# Exploring a nanobody's interface with a helix-turn-helix regulator

The target is a helix-turn-helix transcriptional regulator from Enterobacteriaceae.

Target sequence: MSGILLSQLPKDIPASPLISVKELAILLGRKPQTIRKWLCQNSLPEGLPRPRKLNNKNCWLRTDIESFIAAMFSSNSNF

Starting nanobody (VHH), numbered sequentially rather than by an antibody scheme: EVQLVESGGGVVQPGRSLRLSCAASGFTLSNYINHWVRQAPGKGLEWIGNIFTSGITVYNPSLKSLVTISRDDSTNTLYLQMNSLRAEDTAIYYCARSRYFPLDGPNLELFDYWGKGTLVTVSS

Folding the sequences together gives this model.
Amino acid sequence: MSGILLSQLPKDIPASPLISVKELAILLGRKPQTIRKWLCQNSLPEGLPRPRKLNNKNCWLRTDIESFIAAMFSSNSNF
Amino acid sequence: EVQLVESGGGVVQPGRSLRLSCAASGFTLSNYINHWVRQAPGKGLEWIGNIFTSGITVYNPSLKSLVTISRDDSTNTLYLQMNSLRAEDTAIYYCARSRYFPLDGPNLELFDYWGKGTLVTVSS
């Protein structure tokens, strides 16, 4: 296998400014249905902002989620 | 080709400060989470901290007061500032990237590219 062809595949995939339910689940170590349950029951963890709707899908700003993760990790909170 | 190249290591006296650099090529640092990790002789890997795409930083609690991570987007370079160096800070220092940082903390399996490391020796 040619290492040149593999090594030249594009590697720089820009981070989306918006985070979906699926990506948030990965970042939090949860299942997407857990996130959907939190939304349905209005039981989001403290500090996690409610999403906005874009094309009828729940989305978060990446910067808000990164701030949430940084705060939770620094406070050593568990979920 | 994605590459991370650390520099700035060397021999330094205890109590002094040192800044390490990590030059990135083949990708834009601000599109990823960028980490510093070190490995002392005969020890496992120790995560130092990261900088998120937004510029927010998070640190290993045991090192938080001694280190600062920053990023210069114009030069695509990651930095580690270390202060009040001690003999136990002798290690190979690596930069690495990831797309995710789980809430449970650093998961080195998620770090897809690593530099080769730069040696810092803190010695009288």

All structures and binding effects here are computed, not measured.

## Variant 1: G105N

G105N, in the binder's CDR3 loop, is predicted to be highly damaging. Gly105 only grazes target Phe73, and with asparagine there the binder cannot be placed reliably. Glycine may allow a tight turn or close approach that a side chain obstructs. The starting design stays.

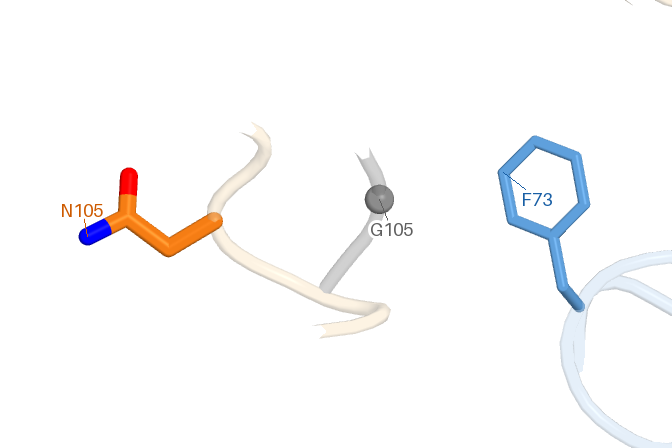
G105N laid onto the earlier pose near target Phe73, with the old residue gray, the new side chain orange and target residues blue. The close-ups each come from a single predicted structure, whose polar contacts are dashed; the text goes by what most predictions agree on, which may be fewer bonds.

## Variant 2: T28K

T28K, in CDR1, is predicted to be tolerated, leaving binding about the same. Thr28 hydrogen-bonds to target Asp12 through both backbone and side chain, while lysine finds no lasting contact despite its complementary charge. Those bonds therefore appear dispensable. The substitution is not carried forward.

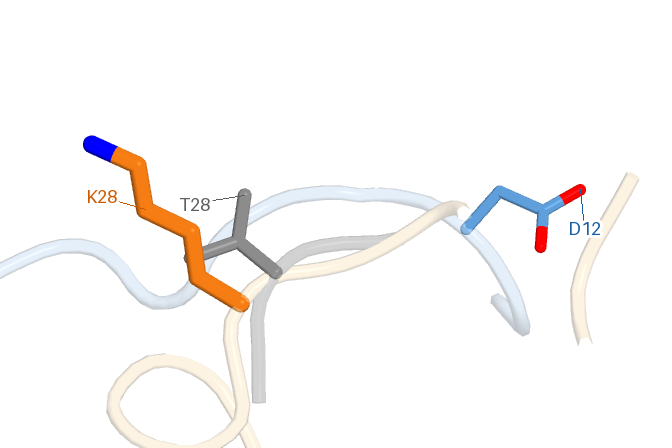
T28K beside target Asp12.

## Variant 3: V58Y

With V58Y in CDR2, predicted binding is much weaker. Val58 rests against Ala70 and Phe73 on a target helix, and the tyrosine variant has no dependable pose. A spot that suits compact valine may lack room for a phenol ring.

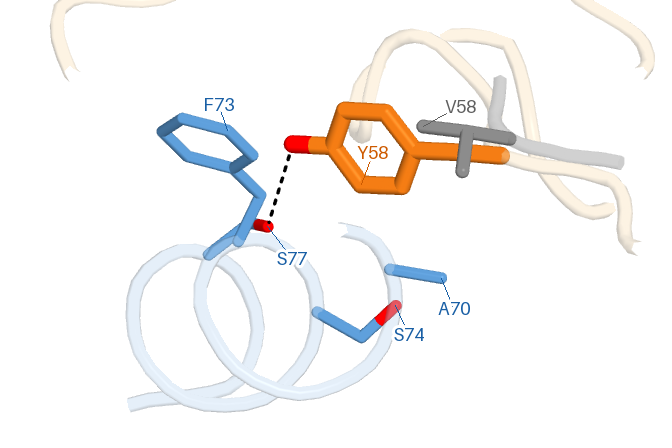
V58Y with target Ala70, Phe73, Ser74 and Ser77.

## Variant 4: T53K

The CDR2 substitution T53K is strongly disfavored by the calculation. Thr53 uses its backbone and hydroxyl to hydrogen-bond to target Glu66. Lysine could in principle pair with that acid, yet no convincing complex emerges, suggesting that a short, well-placed donor matters more than opposite charge.

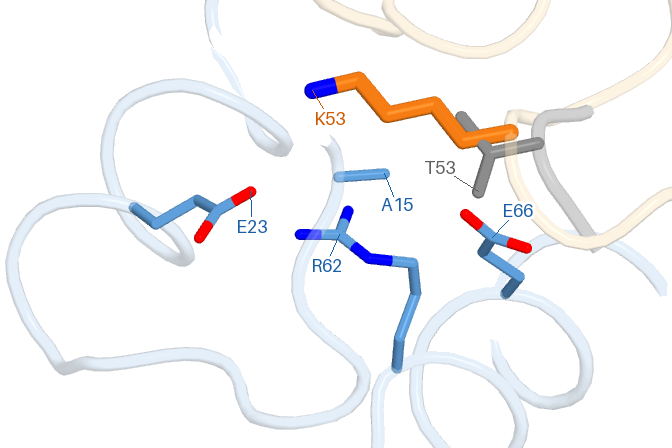
T53K with target Ala15, Glu23, Arg62 and Glu66.

## Variant 5: T28N and F52R

Combining T28N in CDR1 with F52R in CDR2 is expected to reduce affinity sharply. Originally, binder Thr28 bonds to target Asp12 and binder Phe52 lies against target Glu66 and Ile69; the variant's placement is uncertain. Since position 28 tolerates lysine, losing the aromatic ring is the likelier cause, though neither substitution is tested alone.

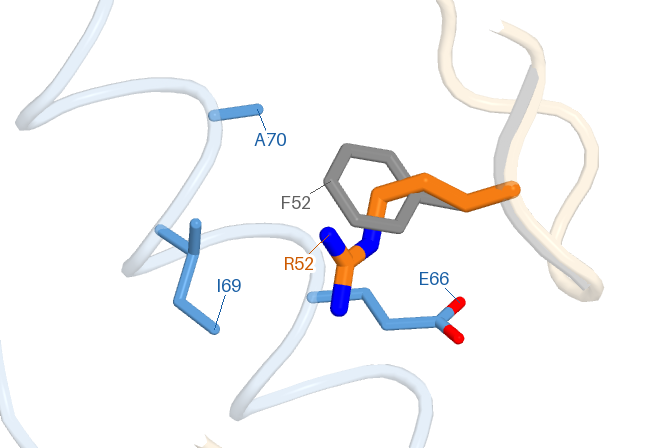
F52R laid onto the earlier pose, with target Glu66, Ile69 and Ala70.

## Variant 6: P106I

P106I, in CDR3, is predicted to destabilize the complex. Pro106 sits against target Phe73, whereas the isoleucine variant settles into no trustworthy arrangement. Both side chains are nonpolar, so proline's ring shape or its restraint on the backbone may be what counts.

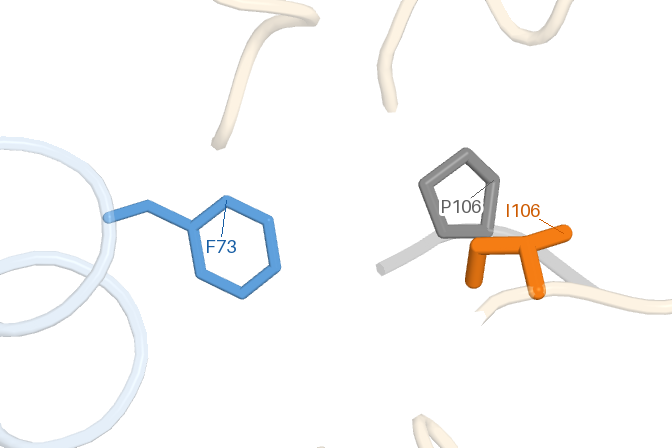
P106I beside target Phe73.

## Variant 7: N31Y and F52R

Pairing N31Y in CDR1 with F52R makes predicted binding far weaker. The binder gives up Asn31, which hydrogen-bonds to target Asp12 and touches Pro14, along with the ring that meets target Glu66 and Ile69. New contacts cannot be assigned reliably. Both variants containing F52R fare badly, which adds suspicion without isolating it.

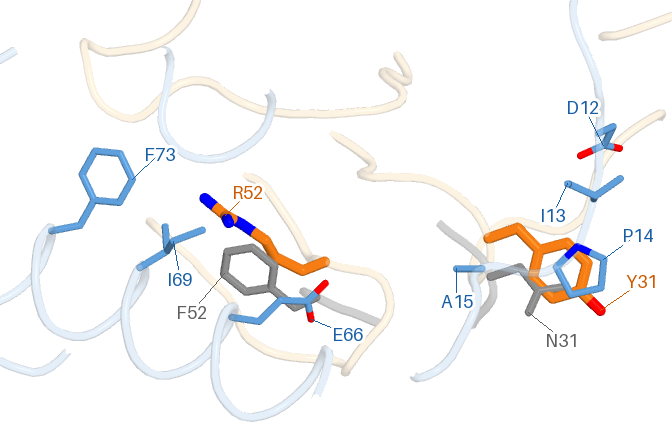
N31Y and F52R with target residues including Asp12, Pro14, Glu66 and Ile69.

## Variant 8: F101L and Y113E

The CDR3 pair F101L and Y113E is predicted to be severely damaging. Binder Phe101 nestles against target Ile69 and Phe73, while binder Tyr113 both touches and hydrogen-bonds to target Lys11. Leucine stays hydrophobic and glutamate could attract lysine, but the pose is unresolved. Either aromatic ring, or both, may supply packing that the replacements cannot.

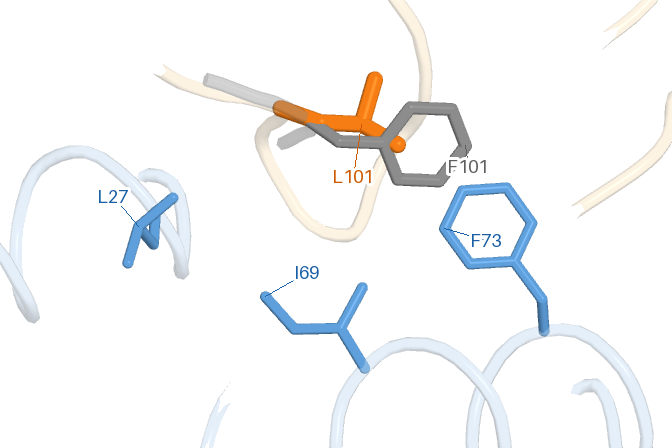
F101L with target Leu27, Ile69 and Phe73.

## Variant 9: S54R and P102D

The calculation strongly disfavors S54R in CDR2 together with P102D in CDR3. Binder Ser54 touches target Thr63 and hydrogen-bonds to Glu66, and binder Pro102 brushes target Leu27. Arginine might crowd the serine's site, and aspartate puts charge near a hydrocarbon surface, but without a credible pose or separate tests the cause remains open.

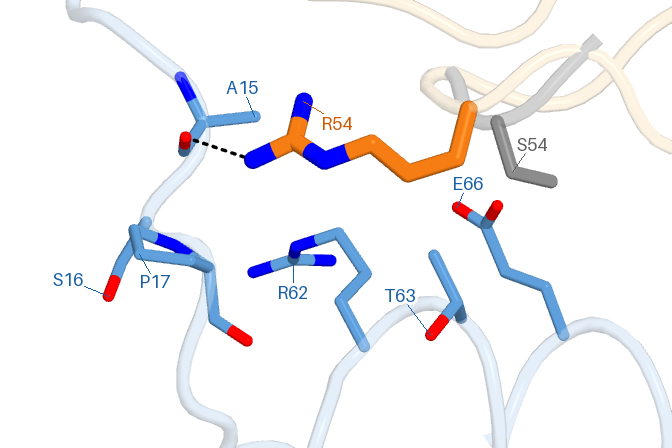
S54R with target residues including Arg62, Thr63 and Glu66.

## Variant 10: P102E

On its own, P102E is expected to reduce affinity. Proline's faint contact with target Leu27 becomes similarly faint contact with target Leu27, Leu28 and Gly29, which explains little. A carboxylate may simply be a poor neighbor for leucines. The starting sequence remains the best design so far.

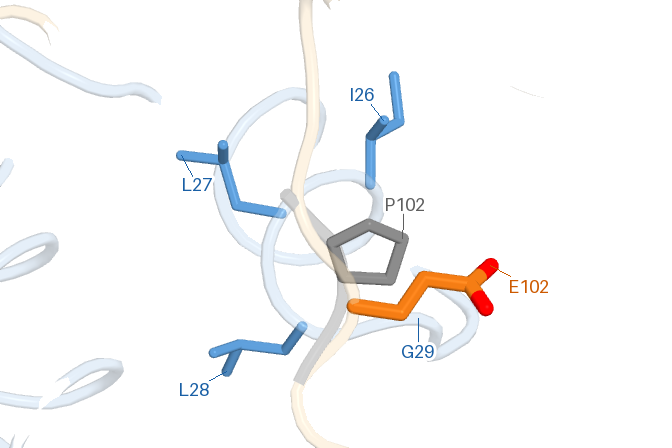
P102E with target Ile26, Leu27, Leu28 and Gly29.

## Variant 11: R99Y

R99Y, in CDR3, is predicted to be advantageous and becomes the best design so far. Arg99 has no consistent partner in the starting complex. Tyr99 lies against target Ile13 and Arg62, hydrogen-bonds to the target backbone at Pro14 and Ser16, and bonds to Arg62 through both backbone and side chain. A neutral ring with a polar tip plausibly suits this mixed surface.

The pose also shifts. Binder Tyr100 gains packing against target Leu9 and a hydrogen bond to Glu23, while binder Thr28 and Asn31 lose their bonds to target Asp12.

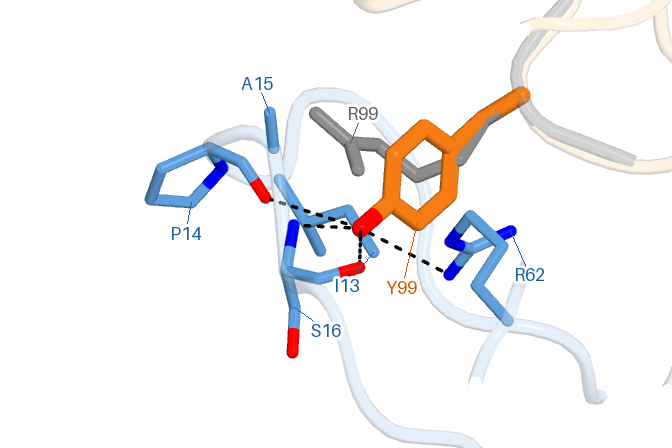
R99Y, with the old binder laid onto the new pose, among target Ile13, Pro14, Ala15, Ser16 and Arg62.

## Variant 12: Y100V

Added to the Tyr99 design, Y100V is predicted to destabilize the complex greatly. In CDR3, Tyr100 spans target Leu9, Pro10, Glu23 and Leu27 and hydrogen-bonds to Glu23. Valine, short and without a hydroxyl, reaches only target Ile26 and Leu27. The binder moves and its Tyr99 leaves target Ile13, so the larger residue may also help position its neighbor.

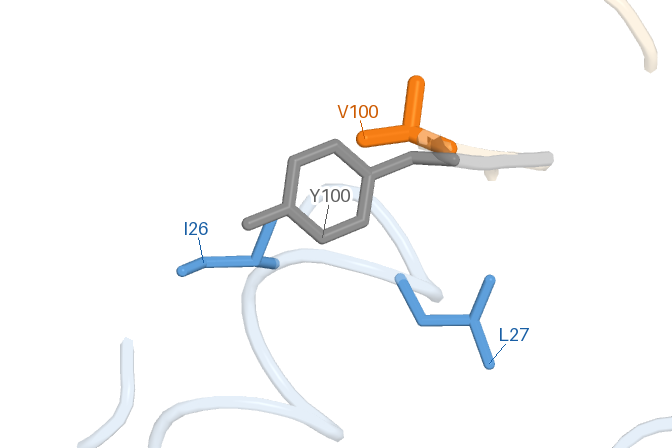
Y100V, with the old binder laid onto the new pose, beside target Ile26 and Leu27.

## Variant 13: Y99D and Y100W

Predicted binding is much weaker with Y99D and Y100W together. Asp99 keeps none of the tyrosine's steady contacts, and Trp100 meets target Ile26 and Leu27 without the bond to Glu23. In the altered pose, binder Leu110 also parts from target Leu9. Tryptophan's bulk does not preserve the earlier arrangement here, though the cost cannot be divided between the substitutions.

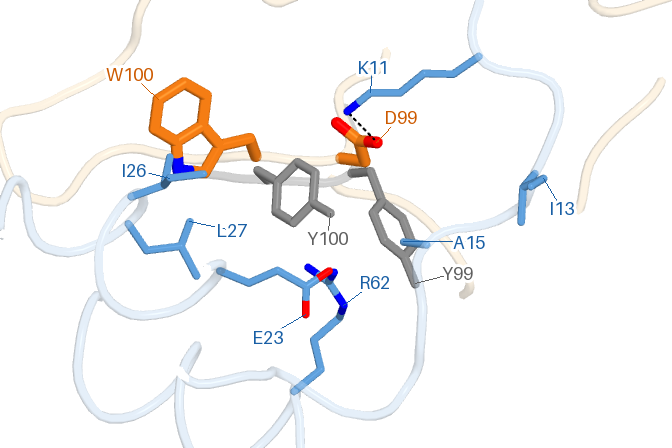
Y99D and Y100W with target residues including Ile13, Glu23, Ile26, Leu27 and Arg62.

## Variant 14: Y59I and L103N

Y59I in CDR2 plus L103N in CDR3 is expected to reduce affinity substantially. Binder Tyr59 only skims target Phe73. Binder Leu103, however, sits among target Leu28, Ile69, Met72 and Phe79 and shares a backbone hydrogen bond with target Leu27. The variant has no well-defined pose. Putting a polar amide into that hydrophobic cluster is the more plausible problem, although Y59I may contribute.

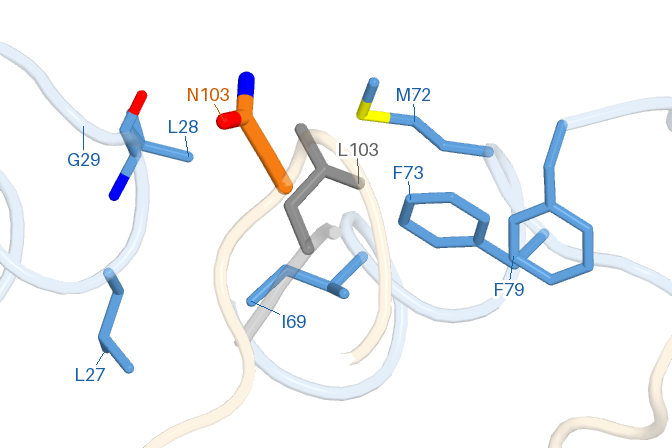
L103N with target residues including Leu27, Leu28, Ile69, Met72 and Phe79.

## Variant 15: L103I

L103I leaves predicted binding essentially unchanged. Isoleucine keeps the backbone bond to target Leu27 and the packing with Leu28, Met72 and Phe79, losing only Ile69. The cluster seems to accept different branching in a hydrophobic residue of the same size. The best design so far retains Leu103.

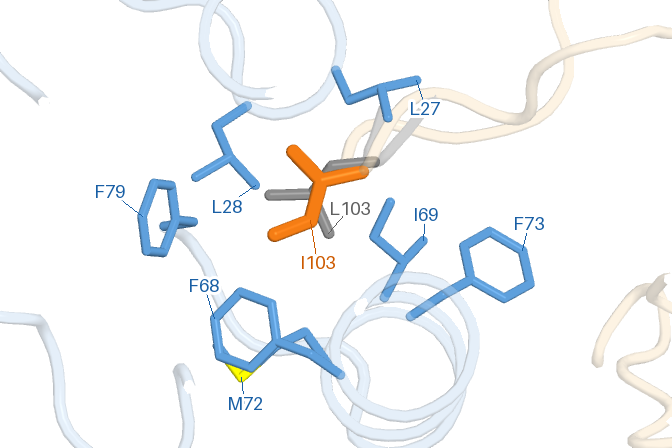
L103I with target residues including Leu28, Ile69, Met72 and Phe79.

## Variant 16: V58L and L110Y

V58L in CDR2 with L110Y in CDR3 is heavily disfavored by the calculation. Leu58 touches target Ala70 and Phe73 just as valine does, while binder position 110 trades target Leu9 for Leu6. The binder shifts, and its Tyr99 loses the hydrogen bond to target Ser16 and its backbone bond to target Arg62. Added bulk at either site may disturb contacts elsewhere.

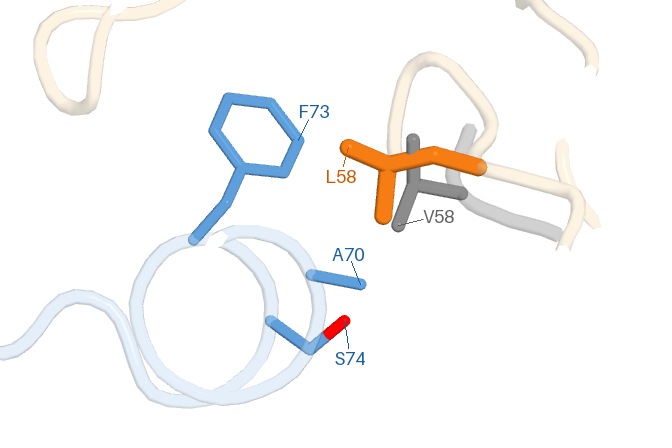
V58L with target Ala70, Phe73 and Ser74.

## Variant 17: I33T and Y99S

Together, I33T in CDR1 and Y99S are predicted to be very damaging. Thr33 loses isoleucine's packing against target Glu66, and Ser99 replaces the tyrosine's network with just a hydrogen bond to the backbone of target Ile13. As the pose changes, binder Tyr100 loses its bond to target Glu23. Both substitutions remove packing surface, so either could be responsible.

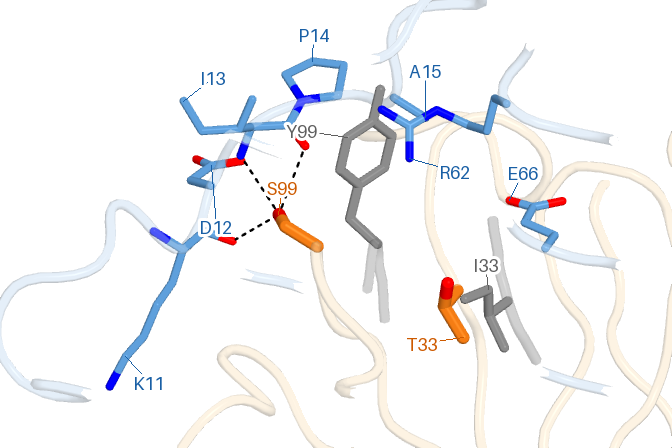
I33T and Y99S with target residues including Ile13, Pro14, Arg62 and Glu66.

## Variant 18: Y100H

Y100H gives far weaker predicted binding. Histidine packs only against target Ile26, giving up tyrosine's contacts with target Leu9, Pro10, Glu23 and Leu27. The repositioned binder regains CDR1 hydrogen bonds to target Asp12, but its Tyr99 slips off target Ile13. A polar aromatic ring seems insufficient without tyrosine's reach and hydroxyl.

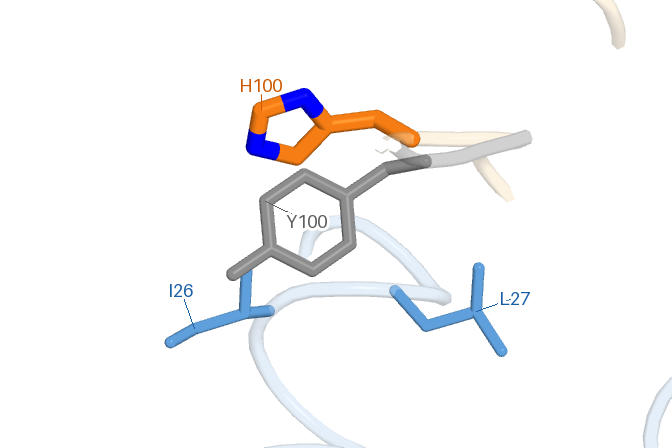
Y100H, with the old binder laid onto the new pose, beside target Ile26 and Leu27.

## Variant 19: Y99R and P102L

The CDR3 pair Y99R and P102L is expected to enhance affinity, and both substitutions are kept. Leu102 rests against target Leu27, a natural hydrophobic match, whereas Pro102 in the Tyr99 design touches target Leu6.

The restored Arg99 now lies along target Lys11 and Ala15, hydrogen-bonds to the backbone of Ile13 and forms a salt bridge with Glu23, despite the nearby positive charge of target Arg62. Binder Asn31 and Tyr32 gain packing against target Pro14, and Asn31 adds a backbone bond to target Ala15. In exchange, binder Tyr100 loses its bond to target Glu23, and binder Leu110 leaves target Leu9.

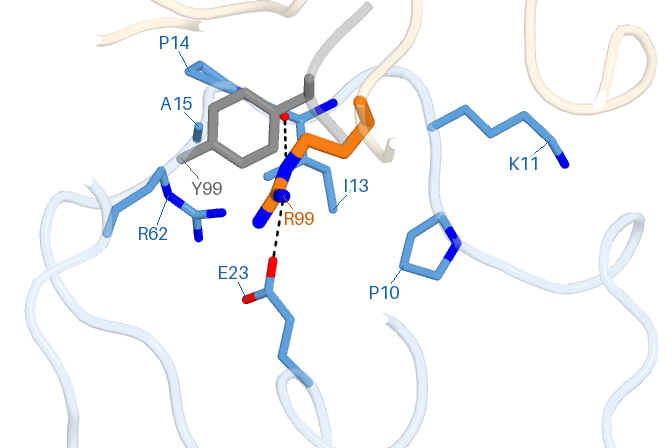
Y99R with target residues including Lys11, Ile13, Ala15, Glu23 and Arg62.

## The final design

Variant 19 is the best design overall: EVQLVESGGGVVQPGRSLRLSCAASGFTLSNYINHWVRQAPGKGLEWIGNIFTSGITVYNPSLKSLVTISRDDSTNTLYLQMNSLRAEDTAIYYCARSRYFLLDGPNLELFDYWGKGTLVTVSS

Its modelled interface is confident, and its predicted binding is much stronger than the starting design's. Because position 99 returns to arginine, P102L is the only net change and accounts for that overall gain. The same arginine that lacks a partner at the start is now well engaged, which suggests that replacing proline lets CDR3 settle differently as well as adding hydrophobic contact.

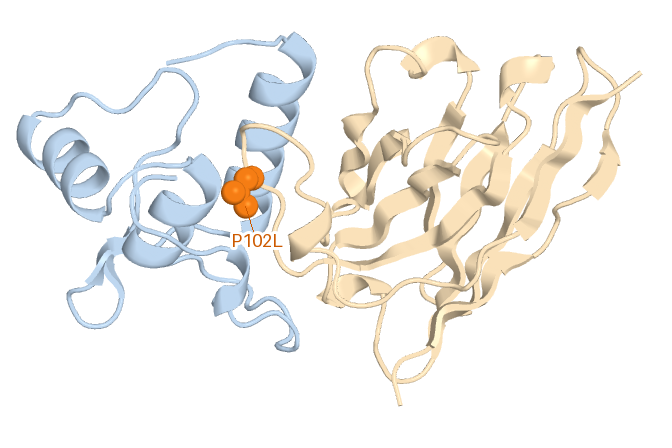
The whole final complex, with the target pale blue, the binder pale orange and the P102L side chain as orange spheres.

## What this target wants from a binder

The predictions favor a hydrophobic stretch of CDR3 laid across target Leu27, Leu28, Ile69, Met72, Phe73 and Phe79. On the binder, that means Phe101, leucine at 102 rather than proline or an acid, and leucine or isoleucine at 103. Tyrosine is preferred at 100 over valine or histidine, probably in part for its reach toward target Leu9 and Pro10, since the final design does without its bond to Glu23. Binder position 99 depends on context: tyrosine is favored alongside Pro102, while arginine engages well alongside Leu102. Both are long enough to combine packing with polar contacts.

Along the target helix from Thr63 to Phe73, the calculations favor keeping the binder's small hydrogen-bonding Thr53 and Ser54 near target Glu66, with nonpolar packing from binder Trp47, Phe52, Ile56, Val58 and Pro106. The CDR1 hydrogen bonds to target Asp12 appear expendable.

The predictions argue against lysine at binder position 53, tyrosine at 58, asparagine at 105 and isoleucine at 106. Arginine at 52 or 54, short polar residues at 99 and asparagine at 103 also look unfavorable, though that evidence comes only from paired substitutions. Overall, they favor side chains that fit the local shape and preserve hydrophobic packing over those that merely offer an opposite charge.